The target was ScpB, a subunit of the SMC-Scp complex from Desulfurobacteriaceae.

Target sequence: MSSVKRAVEAAVFLSQEPVSEKVLSERLGFDIEEVKKSLEELLKEYSGRGIVLKKVAGGYRFFTAPDLSDTLRSFVEDRPVKLSRHLLEVLAIIAYHQPITKKDIARIRGQNPDGAIKSLLEKGLIEVAGRANTPGRPKLYRTTDAFLYHFGLNSIKELPEISLEEDLNEQS

Starting binder sequence: MKKKKKKKKSFRKLLALVAFALTNVGPDDELEDLFDELVRIYNKYEDFEDNPKFKKILDKFEKFIKKRLKK

Folding the sequences together gives this model.
């Protein structure tokens, strides 16, 4: 394995958020074409493993293999999750407004969400979904499959909607 | 009895109400007090969804949100 490929692999793993070819090239100091070649090889090499490399919005990221979702569910669901008020507020905003930037989270909450975002990322309840096409290209956040499994959802669409009029209220 | 398969219906309602309140109602000391108590029960009890106090405070939280919207 080339030294460029090893470094690219480690950088994508270390980031735990999507990282682009350009960022890898610029921050590691490698030729962009060597970075691209390394990523193509890594995509192939990881295709059958317990973690896989994927190209998503914003670049490349490692994920757990999709066919392990059921196997890993109880591992995720058995972990205790304690959530402060601050964490629950930010989590609720992300769950209902995803994909969403930090700026928009702060606007809705009225407070800086940096600590909550860091903690929710560490807990595996949210992830970077990419970057917005606005100046500065800020990160976009979304909930994870771990969020769904931990809170008993089969999909994000199972989250209840609340409107000004009581939609589908619990009459019986 | 399979408590773990309950789908955490009360927690999902809490998330919905919090997101709704932050988006549409804004700051309110009484709502914050109710939310703090819900968070405390959630963190203290593994079976928080079966806790009668949790359900009672959640219903009160919902009522106060709806009351504030009518103003």
């Amino acid at each position: 394995m080339s030294s460029v490929k090893r470094a690219v692999e480690a950088a994508v793993f270390l980031s735990q958020e999507p990282v682009s070819e350009k960022v890898l090239s610029e921050r590691l100091g490698f030729d962009i074409e060597e970075v691209k070649k390394s990523l193509e090889e890594l995509l192939k090499e990881y295709s059958g493993r317990g973690i896989v490399l994927k190209k998503v919005a914003g670049g490349y990221r490692f994920f757990t293999a999709p066919d392990l979702s059921d196997t890993l569910r109880s591992f995720v669901e058995d972990r205790p999750v304690k959530l402060s008020r601050h964490l629950l507020e930010v989590l609720a905003i992300i769950a209902y407004h995803q994909p969403i930037t930090k700026k928009d989270i702060a606007r809705i909450r009225g407070q800086n969400p940096d600590g909550a975002i860091k903690s929710l990322l560490e807990k595996g309840l949210i992830e970077v979904a990419g970057r917005a096409n606005t100046p500065g290209r800020p990160k976009l956040y979304r909930t994870t499959d771990a969020f769904l499994y931990h809170f008993g959802l089969n999909s994000i669409k199972e989250l209840p909607e609340i409107s000004l009029e009581e939609d589908l209220n619990e009459q019986s | 009895m399979k408590k773990k398969k309950k789908k955490k219906k009360s927690f999902r309602k809490l998330l919905a109400l919090v997101a709704f309140a932050l988006t549409n109602v804004g700051p309110d000391d009484e709502l914050e007090d109710l939310f703090d108590e819900l968070v405390r029960i959630y963190n203290k009890y593994e079976d928080f969804e079966d806790n009668p106090k949790f359900k009672k405070i959640l219903d009160k939280f919902e009522k106060f949100i709806k009351k504030r919207l009518k103003k």

All structures and binding effects described here were predicted by computation and should not be taken as experimental findings.

## Trial 1

The replacement L15W altered a residue in the binder's first helix that packed against target A92 and F147. Predicted affinity was severely compromised relative to the parent, the best design so far and here the starting sequence. The binder could no longer be placed reliably, probably because the rigid indole was too large for this hydrophobic site.

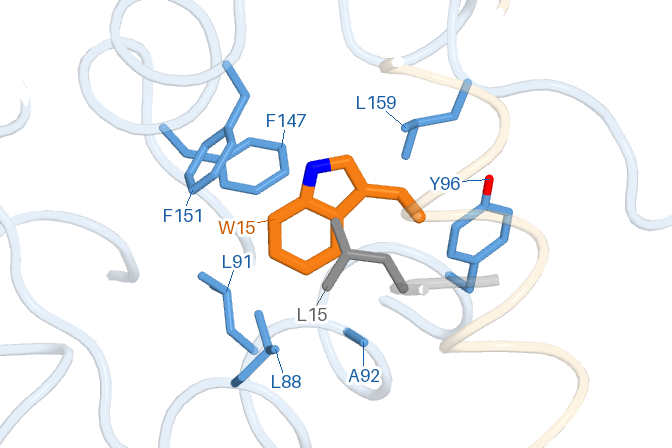
L15W near target L88, A92 and F147, with the old side chain gray, the new one orange and target residues blue. Only one of the repeated predictions is pictured each time, with dashes for its possible hydrogen bonds; the text goes by what most predictions agree on, which may be fewer bonds.

## Trial 2

K6R and E49I changed loop residues without steady target contacts, while R12K changed a first-helix residue resting on target L153 and P160. Carrying all three, the binder was predicted to bind far worse than the parent. K12 kept both contacts and added a salt bridge to target E158, so the local interactions did not explain the decline.

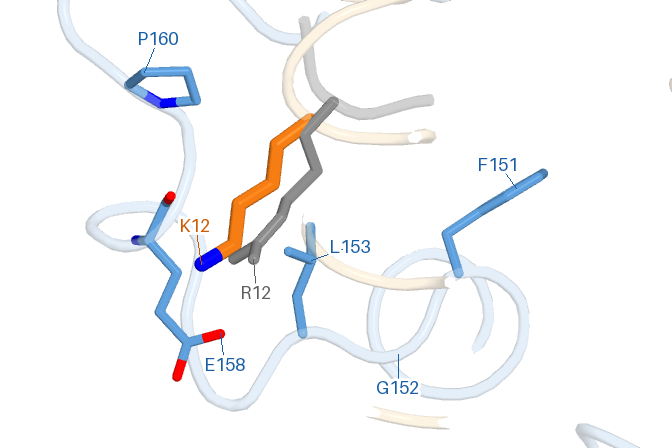
R12K near target L153, E158 and P160.

## Trial 3

T23H, N43L and E62N were combined. Binder T23 had hydrogen-bonded to target H97, N43 had touched target K82 and hydrogen-bonded to the L83 backbone, and E62 had lain near the like-charged target E166. The set was predicted to be strongly affinity-reducing. No dependable binding mode emerged. Crowding by histidine or leucine's lack of a hydrogen-bonding side chain could have contributed, but neither was tested alone.

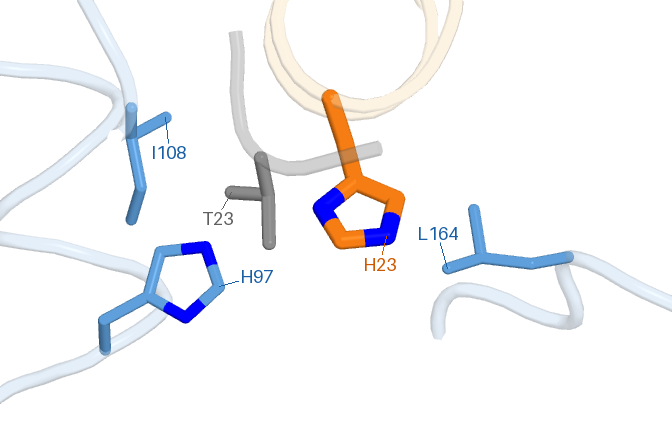
T23H near target H97 and I108.

## Trial 4

A16E, V39I and Y42F came next. Binder A16 had packed against target Y96 and I162, and V39 against S84, R85 and L88. Binder Y42 had touched target L83 and hydrogen-bonded to the V81 backbone. The modelled complex was much looser than with the parent. The binder shifted, E16 lost Y96, I39 lost S84, and F42 packed without the hydrogen bond. A carboxylate in nonpolar surroundings and the missing hydroxyl were both plausible costs.

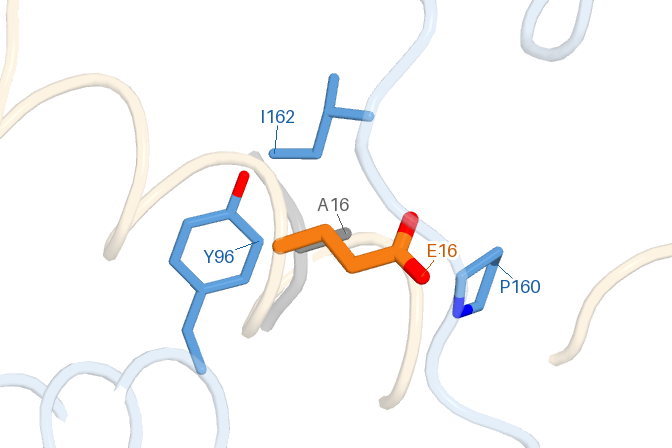
A16E near target Y96, P160 and I162.

## Trial 5

D36N neutralized a second-helix residue that formed a salt bridge with target R85. The model indicated essentially unaltered binding, and the parent was retained. N36 hydrogen-bonded to R85 instead, suggesting that a neutral polar partner sufficed, perhaps because binder E32 still supplied a negative charge.

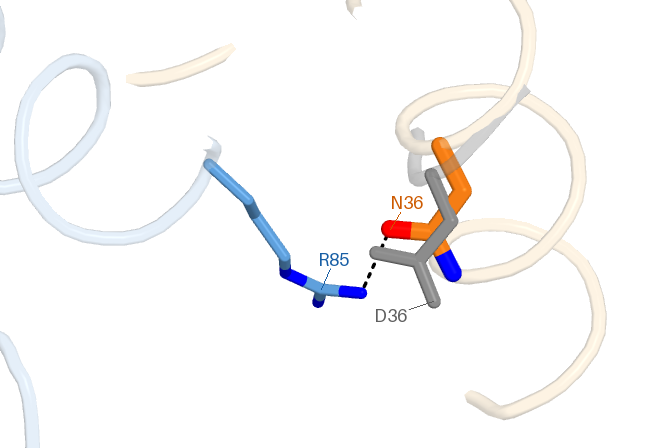
D36N beside target R85.

## Trial 6

K8R, L15M and E32T were introduced together. Binder K8 had touched target F151 and hydrogen-bonded to the H150 backbone, L15 had contacted A92 and F147, and E32 had formed a salt bridge with R85. Calculations indicated that the set was roughly neutral toward complex formation, and it was not adopted. R8 lost the hydrogen bond and T32 only grazed R85, while M15 additionally reached target L88 and L91. Flexible methionine apparently fitted where tryptophan had not, although gains and losses may have cancelled.

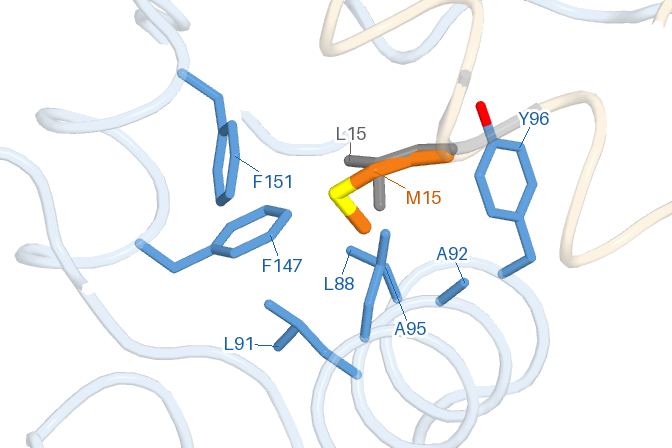
L15M near target L88, L91, A92 and F147.

## Trial 7

K6R, L22A and D36E involved a loop residue without steady contacts, a leucine lying against target E89 and I93, and the aspartate paired with target R85. Predicted affinity improved, and this design became the parent. R6 remained unengaged, A22 touched only I93, and E36 packed against R85 without a salt bridge. Binder L14 gained contact with target L88. Removing a bulky nonpolar group beside charged E89 may have helped the helix settle, but no replacement could be credited individually.

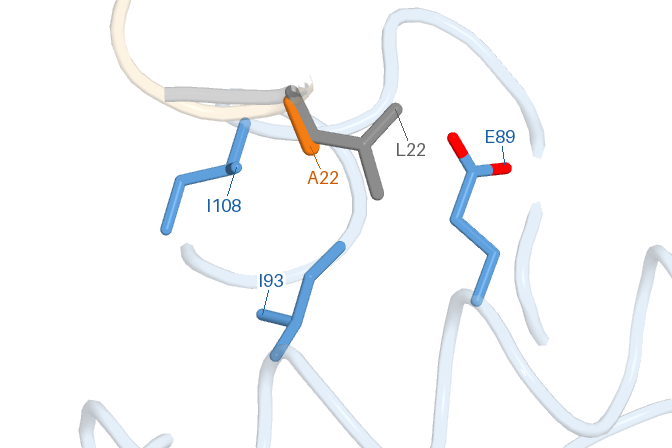
L22A near target E89 and I93.

## Trial 8

R12L replaced an arginine that, in the new parent, packed against target L153 and P160 and hydrogen-bonded to the G152 backbone. With leucine, the binder was predicted to bind better, and the replacement was carried forward. L12 kept the packing without the hydrogen bond. In the binder's loop, K5 gained contacts with target Y149 and H150, and K7 formed a salt bridge with E158. The leucine and proline surface probably suited a compact hydrocarbon side chain better than a charged one.

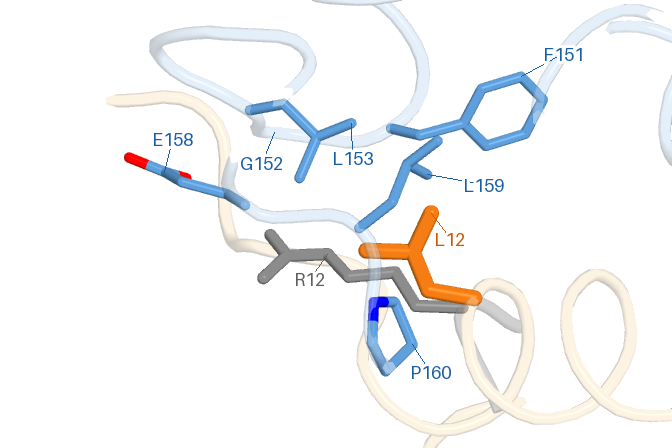
R12L near target G152, L153 and P160.

## Trial 9

L12K replaced the new leucine resting on target L153 and P160. It was predicted to be strongly affinity-reducing. K12 touched the same residues, but the binder shifted and its K7 lost the salt bridge to target E158. The result supported a nonpolar preference and implicated lysine in trial 2, although charge alone could not explain why arginine had been better tolerated.

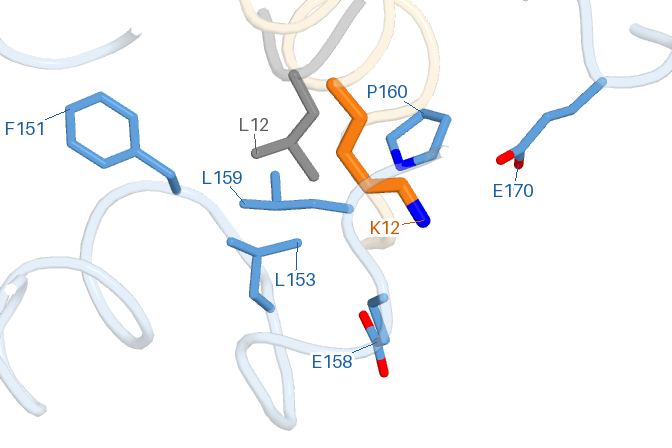
L12K near target L153, E158 and P160.

## Trial 10

L12K was combined with F20Y and Y42F. Binder L12 had contacted target L153 and P160, F20 had packed against I162, and Y42 had touched V81 and L83 while hydrogen-bonding to the V81 backbone. The computed complex was far looser than with the parent. The binder moved again; K12 and Y20 kept their partners, while F42 retained only L83. Because L12K had been so costly alone, little could be inferred about the aromatic replacements.

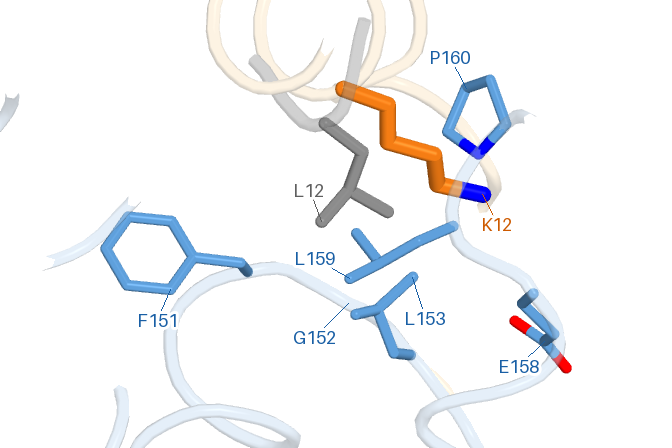
L12K near target F151, L153 and P160.

## Trial 11

K2T and N24L changed residues without steady target contacts, and Y42F removed the hydroxyl bonded to the target's V81 backbone. The model indicated greatly impaired binding. F42 still packed against V81 and L83, but the hydrogen bond was gone, and binder F11 lost contact with L83. The missing hydroxyl was the likeliest cause, since every design containing Y42F fared poorly, though it was never tested alone.

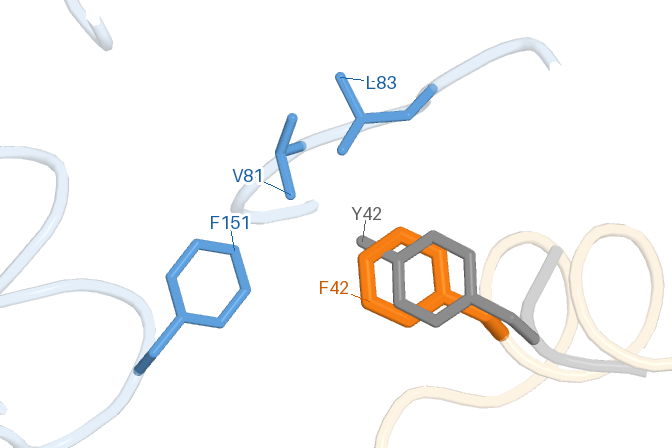
Y42F near target V81, L83 and F151.

## Trial 12

K8E reversed the charge of a binder loop residue that packed against target F151 and shared a backbone-to-backbone hydrogen bond with it. Calculations indicated that this disfavored complex formation. E8 made no steady contact, the binder shifted, and its K5 lost target Y149 and H150. Glutamate, shorter and negative, probably held the loop against the aromatic ring less well than lysine.

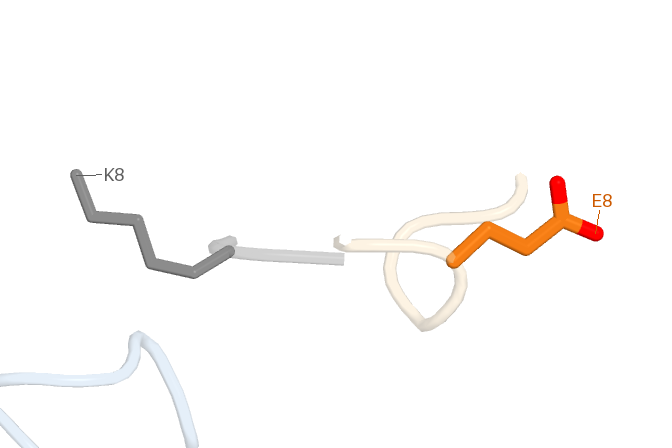
K8E, with the old binder laid onto the new pose and no target residue close enough to be drawn.

## Trial 13

L17R altered a first-helix residue packed against target I162. Predicted affinity was compromised. R17 touched target L164 instead, and binder K66 gained a salt bridge with target D167. These additions apparently did not repay the loss of nonpolar packing on I162.

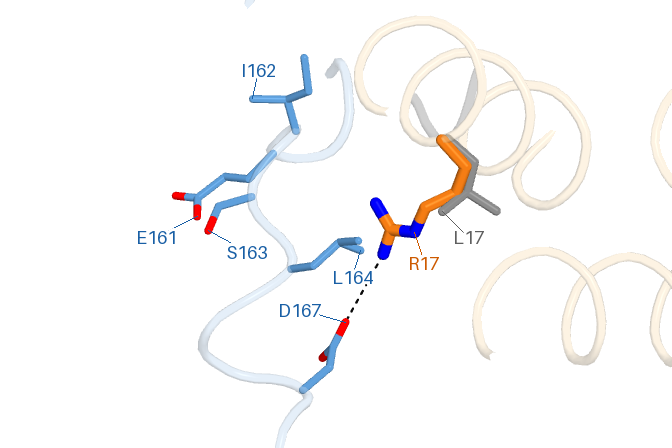
L17R near target I162, L164 and D167.

## Trial 14

F11M replaced a ring that contacted target L83, L88 and F151. Carrying methionine, the binder was expected to bind worse than the parent. M11 kept L88 and F151 but lost L83, and binder L14 lost target L88. A broad aromatic ring probably spanned this hydrophobic cluster better than a slender chain.

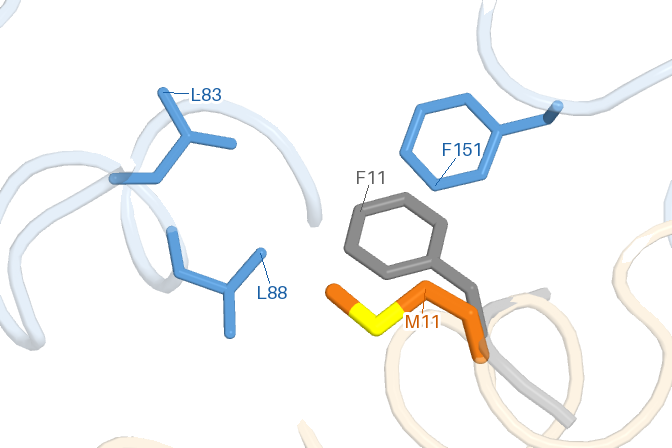
F11M near target L83, L88 and F151.

## Trial 15

A16I, F20Y and E37Q were combined. Binder A16 had sat against target Y96, P160 and I162, F20 had touched I162, and E37 had no steady partner. The set was predicted to be strongly affinity-reducing. I16 lost I162, Y20 added target L164, and Q37 remained unengaged. Together with trial 4, this hinted that position 16 had little spare room, although both trials included other replacements.

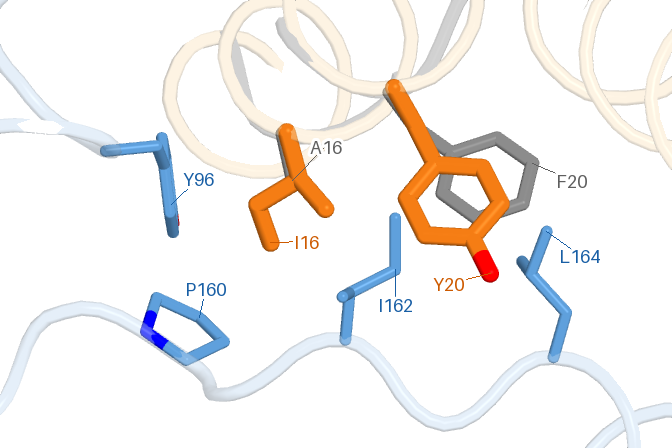
A16I and F20Y near target Y96, P160, I162 and L164.

## Trial 16

T23A removed the binder hydroxyl that hydrogen-bonded to target H97. The modelled complex was about as tight as with the parent, which was retained. A23 only brushed target H97 and I108, suggesting that the hydrogen bond contributed little net stability.

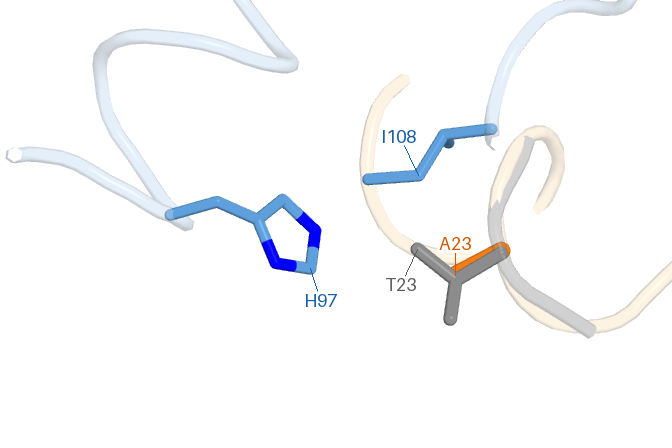
T23A near target H97 and I108.

## The resulting design

The best design came from trial 8 and carried K6R, R12L, L22A and D36E. It was predicted to bind far better than the starting binder, with a confidently modelled interface.

Final binder sequence: MKKKKRKKKSFLKLLALVAFAATNVGPDDELEDLFEELVRIYNKYEDFEDNPKFKKILDKFEKFIKKRLKK

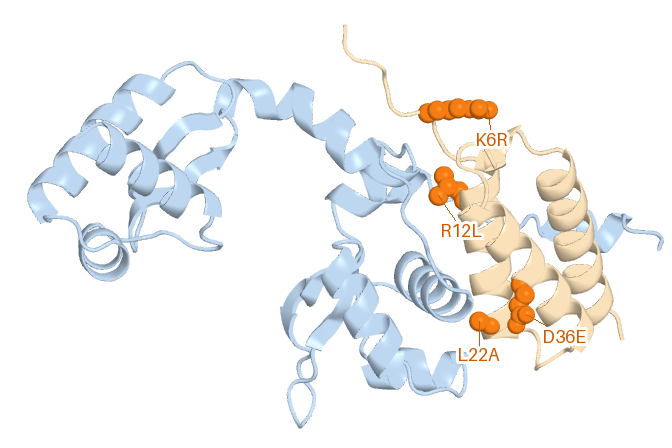
The whole final complex, with the target pale blue, the binder pale orange and side chains that differ from the start as orange spheres.

The predictions favored a closely fitted, nonpolar first helix: phenylalanine at binder position 11 against target L83, L88 and F151, leucine at 12 against L153 and P160, and leucine at 17 against I162. Position 15, facing target A92 and F147, suited leucine and apparently methionine. Alanine was favored at 16 and 22, on the evidence of combined replacements only.

Among polar residues, the predictions favored keeping binder K8 against target F151 and, less certainly, the Y42 hydroxyl on the target's V81 backbone. The salt bridge from binder position 36 to target R85 and the hydrogen bond from position 23 to H97 each appeared dispensable. The clearest choices to avoid were lysine at 12 and tryptophan at 15, followed by glutamate at 8, methionine at 11 and arginine at 17.